# Mutating a minibinder against a cyclic nucleotide-binding domain

The target is a cyclic nucleotide-binding domain-containing protein from unclassified Chloroflexota.

Target sequence: MDNLAESLKQVPLLGALSTEQLQMLARLATIKNFGKGKKIIQQGEPGAGLFVILDGTVEVTVKPNPTASEIKITTLSQGDFFGEMALIDGFPRSATITALSETRVVELGRWVFLDAMRREPSIGVALVPILTRRIRELEQYRHQHQAEYTAS

Starting binder: HFLSKEERIILIRFLREKLEERLNNTSDEVIKAYIIETARALARAAEAVNSGEGDEETSEILIRILLEMI

The predicted pose of the binder on its target:
């Protein structure tokens, strides 16, 4: 239980939650195992939750349109996470995640998360500043890159 | 992982389409604001790619946007 809460705490979206709030979410999270070659999520499926990799490696791919070749975007491993926005809006998956090795993940389902927020609204209130900070971090990263270019 | 310039351009177009779809299909104002700010970050990354700026840094931004959207 505490190990699952620590895995969830690594996710920036959940980083401002209290220990008690994280433990509540951890009790609702599940551990899933995927063999080499199995798809953990498939592009186009309904967004069902957030994942944190406990063990193993996965590959992220995107097929930008039905006739295009898949693009290999990156690999993820222990401690990496994906699907934060799916907790918030549940929109269809933007990429396919495939296990490259035997992989264990923590899954926090969207429906479970939404129900937790309805019963404990302080969770939702804690998320607002995190979303705003995340947007600023993306802007600062790009802005720094742009500033370096224009300074030359 | 390092994306080629062609892959970055393709991914930018894909992400723009997906963010527009999300924006058009949500009524929650907090979620809308998040989507709009993410779309602005994507537009700035697109400008950087078009001007020939840092391939690896631009790839990292695009990958982070994608990972959040998954």
């Amino acid at each position: 239980m505490d190990n699952l809460a620590e895995s969830l705490k690594q996710v920036p979206l959940l980083g401002a939650l209290s220990t008690e709030q994280l433990q509540m979410l951890a009790r609702l999270a599940t551990i899933k195992n995927f063999g080499k070659g199995k798809k953990i999520i498939q592009q186009g499926e309904p967004g069902a939750g957030l994942f944190v990799i406990l063990d193993g490696t996965v590959e992220v791919t995107v097929k930008p349109n039905p006739t295009a070749s898949e693009i290999k975007i990156t690999t993820l491993s222990q401690g990496d996470f994906f699907g934060e926005m799916a907790l918030i809006d549940g929109f269809p998956r933007s990429a396919t995640i495939t296990a490259l090795s035997e992989t264990r993940v923590v899954e926090l389902g969207r429906w479970v998360f939404l129900d937790a927020m309805r019963r404990e609204p302080s969770i939702g209130v804690a998320l607002v500043p995190i979303l705003t900070r995340r947007i600023r971090e993306l802007e600062q990263y790009r802005h720094q890159h742009q500033a370096e270019y224009t300074a030359s | 992982h390092f994306l080629s310039k062609e892959e970055r351009i393709i991914l930018i177009r894909f992400l723009r389409e997906k963010l527009e779809e999300r924006l058009n299909n949500t009524s929650d104002e907090v979620i809308k604001a998040y989507i709009i700010e993410t779309a602005r970050a994507l537009a700035r990354a697109a400008e950087a790619v078009n001007s020939g700026e840092g391939d690896e840094e631009t790839s990292e931004i695009l990958i982070r946007i994608l990972l959040e959207m998954i």

Every structure and binding effect described here comes from computational prediction, not from a lab measurement.

## Trial 1: L11I

L11, in the binder's first helix, rests against target I73. Honestly, the L11I mutant looks like an improvement in the predictions, and it becomes the parent sequence. Isoleucine keeps I73 and also reaches target V62 and I71. Branching closer to the backbone probably suits this hydrophobic strand surface.

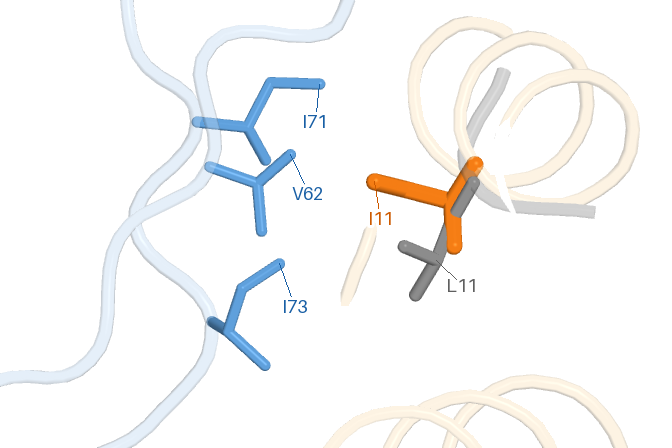
L11I beside target V62, I71 and I73, with the old side chain gray, the new one orange and target residues blue. In every panel, a dashed line is a polar contact in that particular model; the text follows the consensus of the predictions, so the two can differ.

## Trial 2: F14Y and E68D

Binder F14 lies against target V62, P64 and S94, while E68, in helix 3, grazes target M85 and R134. In the presence of both mutations, predicted binding appears enhanced, and both carry forward. Y14 keeps the ring contacts and adds hydrogen bonds to target Q43 and the S94 backbone. D68 forms a salt bridge with R134, though near the target's negative E84. Either mutation could be responsible.

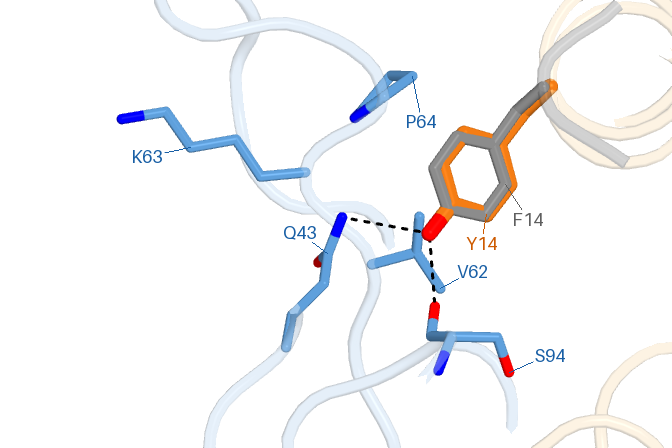
F14Y among target Q43, V62, P64 and S94.

## Trial 3: E57L and M69Y

In helix 3, E57 touches target Y141 and hydrogen-bonds to H145, and M69's backbone bonds to target S94. On the matter of this pair, predicted binding suffers, so the parent stays. Y69 adds contact with target M85, but leucine cannot make the H145 hydrogen bond, which may be part of the cost.

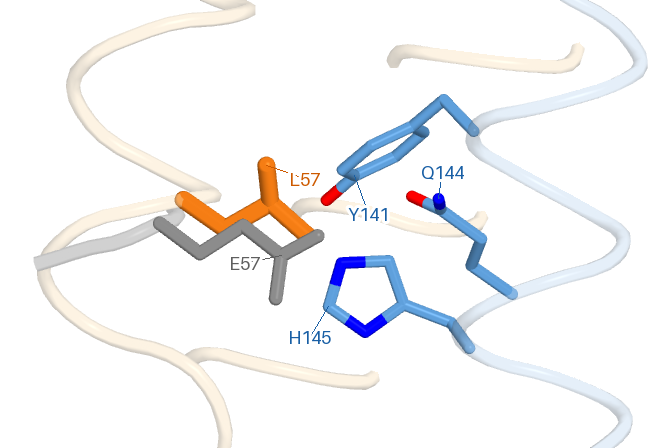
E57L near target Y141, Q144 and H145.

## Trial 4: I65G and I70T

I65, in helix 3, touches target L138. The binder's last residue, I70, nestles among target F82, A95 and I97. Together, the mutations appear to impair modelled binding severely and are dropped. The binder repositions, G65 only brushes the target, and T70 has no stable contact. Both remove hydrophobic surface, and glycine may also weaken the helix.

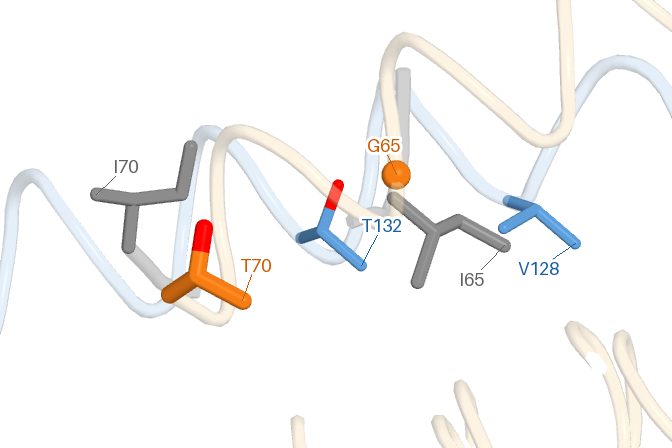
I70T and I65G in superimposed models, with target V128 and T132.

## Trial 5: I63F

I63, in helix 3, sits on target I73 and T74. The complex with the I63F variant is predicted to bind less tightly than the parent, which stays. Phenylalanine retains only I73, and binder L66 loses its own contact with that residue. The ring may be too bulky here.

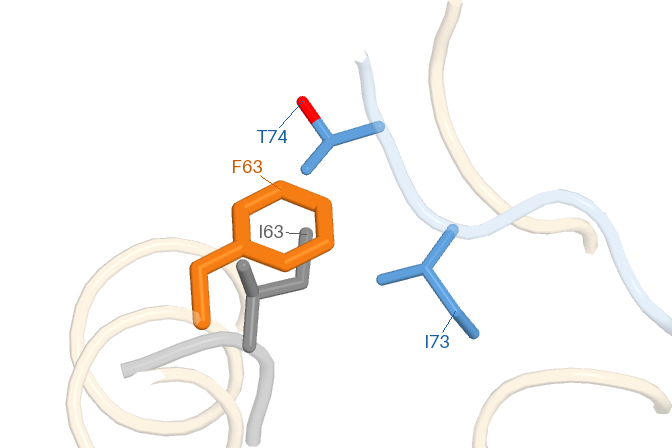
I63F beside target I73 and T74.

## Trial 6: E7M and A45L

E7, in helix 1, leans on target I71, and A45, in helix 2, just reaches target Y141. The pair seems to diminish predicted affinity sharply and is discarded. M7 still touches I71, L45 finds no steady partner, and binder I10 loses I71. These contacts don't explain so large a drop.

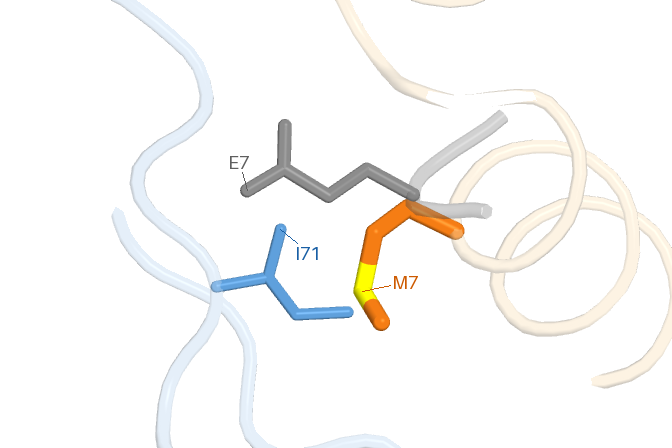
E7M next to target I71.

## Trial 7: Y14H and L67G

Binder Y14 combines ring contacts with hydrogen bonds to target Q43 and S94, and L67, in helix 3, touches target V60. Honestly, this mutant looks like a big step backward in the model, and the parent stays. The binder cannot be placed reliably, so there are no new contacts to read. Histidine's shorter reach and the loss of leucine's side chain are both plausible causes.

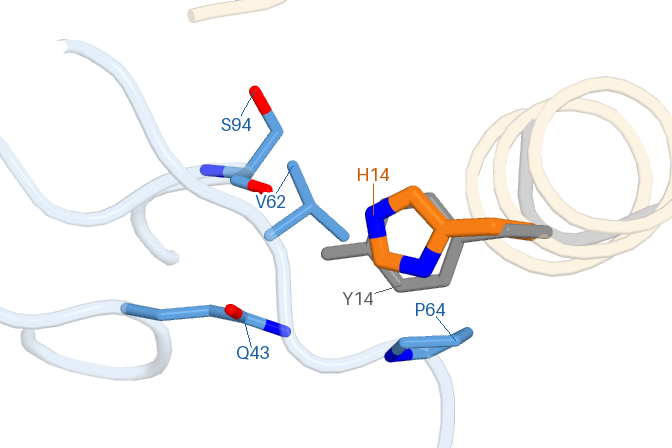
Y14H overlaid on the parent complex, with target Q43, V62, P64 and S94.

## Trial 8: I11W and I63R

Binder I11 covers target V62, I71 and I73, while I63 meets I73 and T74. With these mutations, predicted binding appears greatly diminished, and neither is kept. The binder moves, leaving W11 with only I73 and R63 with only T74. This patch probably accommodates compact aliphatic groups better than a large ring or a charge.

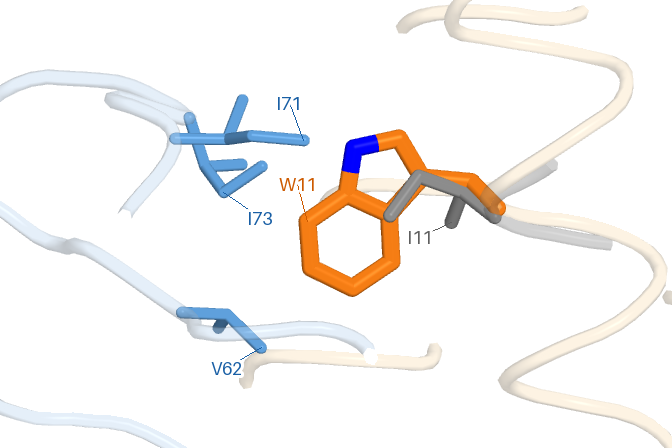
I11W in superimposed models, with target V62, I71 and I73.

## Trial 9: I11V and I31M

These mutations alter binder I11, on the same strand patch, and I31, in helix 2, which touches target I88. Predicted binding suffers, and the parent is unchanged. M31 adds target M85, but V11 loses V62 and only skims I71 and I73. Valine may be too short, though I31M could share the blame.

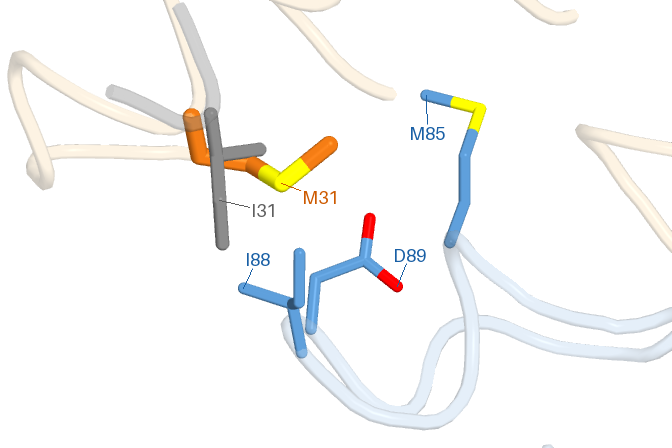
I31M in superimposed models, with target M85, I88 and D89.

## Trial 10: Y14L and A33L

Binder Y14 spans target Q43, V62, P64 and S94, while A33, in helix 2, grazes target I135. The mutations appear to impair modelled binding badly and are set aside. L33 makes fuller contact with I135, but L14 keeps only V62. Losing tyrosine's ring and hydroxyl is the likelier cause, although this trial doesn't isolate it.

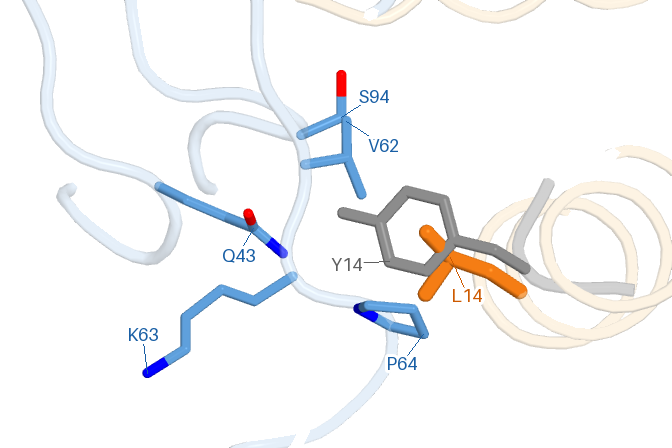
Y14L among target Q43, V62, P64 and S94.

## Trial 11: E37A and T38D

In helix 2, E37 touches target I135 and L138 and forms a salt bridge with R142, but sits near the negative E139. Binder T38 brushes L138. The variant is predicted to bind more tightly and becomes the parent sequence.

A37 keeps the hydrophobic contacts, and D38 remains peripheral. Binder R40 now pairs with target E139, and binder R44 hydrogen-bonds to the L138 backbone. Removing the repulsion from E139 may outweigh the lost salt bridge, though D38 could contribute too.

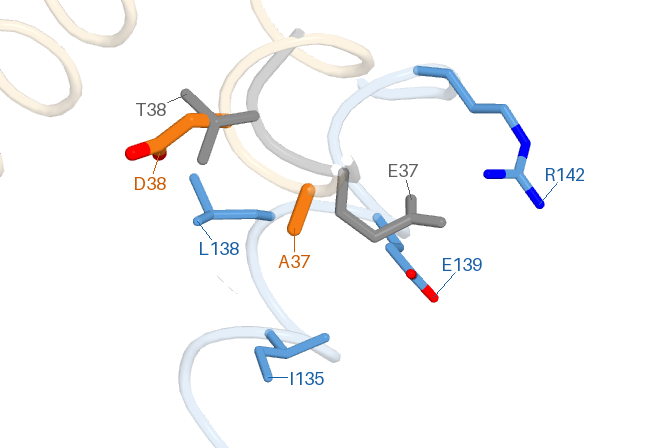
E37A and T38D near target I135, L138, E139 and R142.

## Trial 12: R40I and I70T

Binder R40 makes the salt bridge to target E139, and I70 sits among target F82, A95 and I97. The pair seems to diminish predicted affinity greatly and is dropped. The binder settles differently, with I40 against target L138 and T70 touching I41, A95 and I97 but not F82. Losing the charge pair and the F82 contact may both matter.

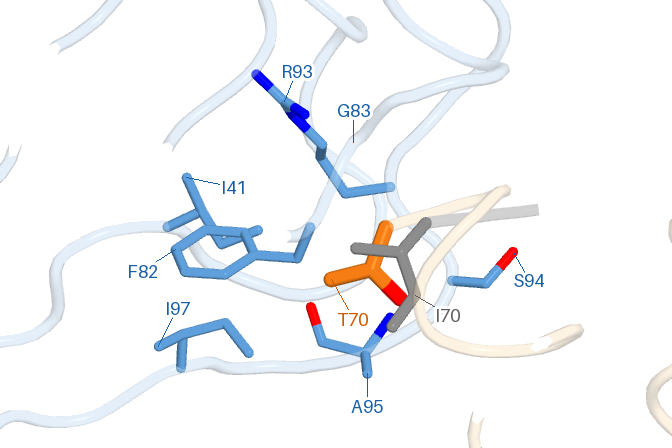
I70T among target I41, F82, A95 and I97.

## Trial 13: S51K and S59N

Neither S51, in helix 2, nor S59, in helix 3, has a lasting contact with the target. Honestly, the mutant looks like a wash in the predictions, so the parent stays. The replacements make no stable contact either, which probably explains the tolerance.

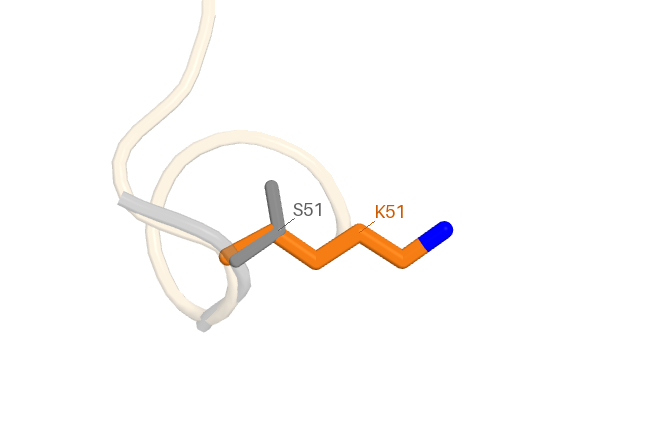
S51K, with no target residue close enough to draw.

## Trial 14: I61L and R64F

In helix 3, I61 touches target Y141, and R64 lies against target L138 while pairing with E137. In the presence of both mutations, predicted binding appears unaffected, and neither is kept. L61 and F64 preserve the nonpolar contacts. The E137 salt bridge seems dispensable, perhaps offset by a renewed one between binder D68 and target R134.

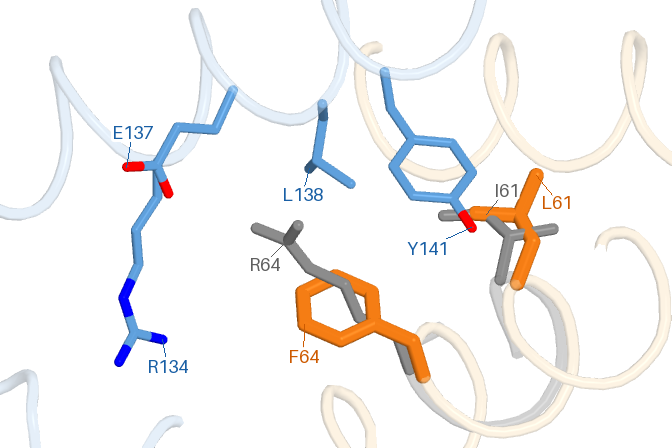
R64F and I61L near target R134, E137, L138 and Y141.

## Trial 15: Y34F and I70T

Y34, in helix 2, contacts target M85, L131, R134, I135 and L138, while binder I70 touches F82, A95 and I97. Predicted binding suffers with this pair, and the parent stays. The binder slides, F34 loses I135 and L138 while gaining target L13, and T70 again misses F82. Every I70T variant so far has displaced the binder, which casts suspicion on the smaller, polar threonine.

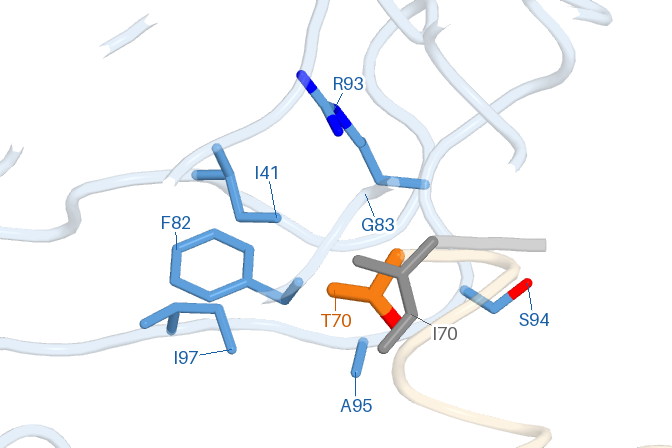
I70T with target I41, F82, A95 and I97.

## Trial 16: L66V

L66, in helix 3, touches target V62 and I73, and its backbone bonds to S94. L66V appears to have no real effect on modelled binding and is not adopted. Valine keeps only I73, but binder I70 gains target I41 and V60, which may compensate.

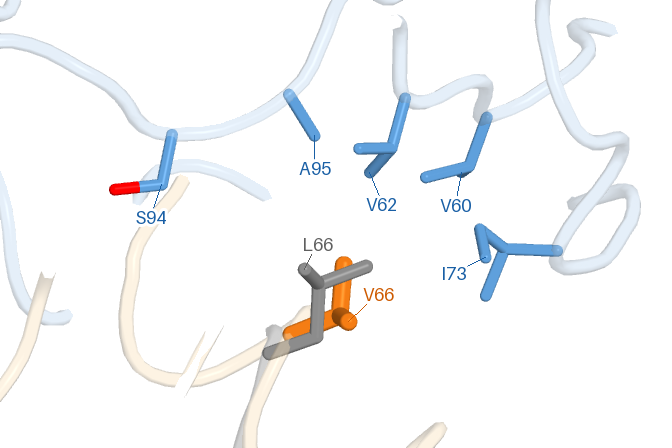
L66V near target V60, V62, I73 and S94.

## Trial 17: E7T and Y34F

Binder E7 rests on target I71, and Y34 stretches from target M85 to the helix bearing L131 and L138. The variant is predicted to bind about as tightly as the parent, which stays. T7 only brushes I71, while F34 retains M85, L131 and R134. The hydroxyl at 34 looks optional, pointing further toward I70T as the problem in trial 15.

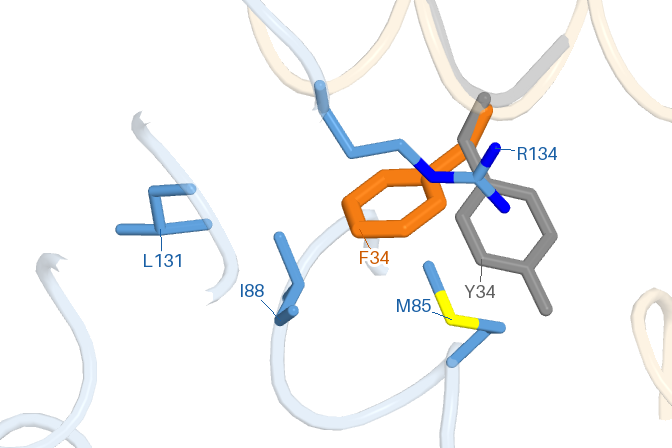
Y34F in superimposed models, with target M85, I88, L131 and R134.

## Trial 18: R44L

R44, in helix 2, hydrogen-bonds to the backbone of target L138 and E139 and lies against Y141. R44L seems to diminish predicted affinity drastically and is rejected. Leucine makes no steady contact, the binder shifts, and binder Y34 loses target L131 and I135. Arginine probably anchors the binder by reaching carbonyls at the end of the target helix, which leucine cannot bond to.

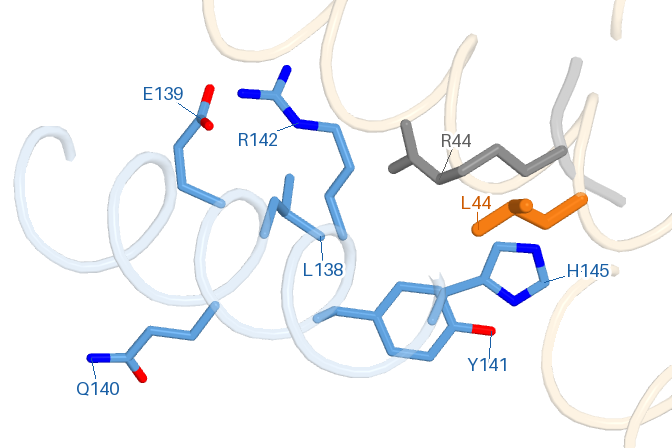
R44L near target L138, E139, Y141 and R142.

## The resulting design

The best design comes from trial 11 and carries L11I, F14Y, E37A, T38D and E68D. It is predicted to bind far better than the starting binder, with a confidently modelled interface.

Final binder: HFLSKEERIIIIRYLREKLEERLNNTSDEVIKAYIIADARALARAAEAVNSGEGDEETSEILIRILLDMI

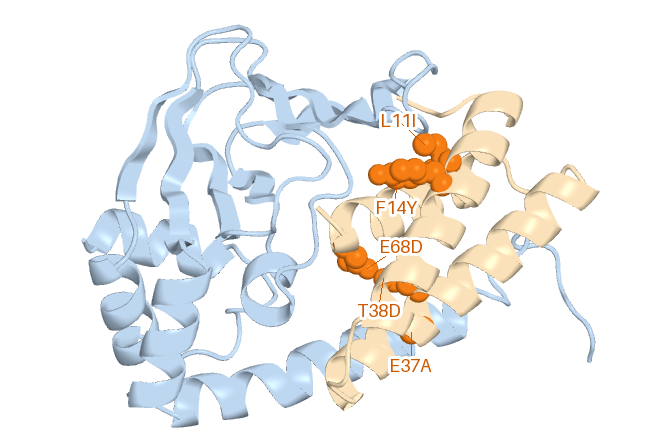
The final complex, with the target pale blue, the binder pale orange and side chains that differ from the start as orange spheres.

## What this target wants from a binder

On the target's strand patch around V62, I71 and I73, the predictions favor medium aliphatic side chains: isoleucine at binder position 11 over leucine, and at 63 over phenylalanine. Beside that patch, they favor tyrosine at 14, whose ring meets V62 and P64 and whose hydroxyl can reach Q43 and S94. They also favor isoleucine at 70, against target F82, A95 and I97, although the evidence for 14 and 70 comes from paired mutations.

Along the target helix from L131 to Y141, the predictions favor arginine at binder position 44, the clearest single requirement. The best design adds an aromatic ring at 34, alanine at 37 and a positive charge at 40 facing target E139. Positions 51, 59, 61, 64 and 66 tolerate the substitutions tried.

The predictions argue against bulky rings at 11 and 63, threonine at 70 and trading away polar anchors for hydrophobic residues at 40 or 44. More tentatively, they disfavor glycine at 65 or 67 and an acidic side chain at 37, close to the target's E139.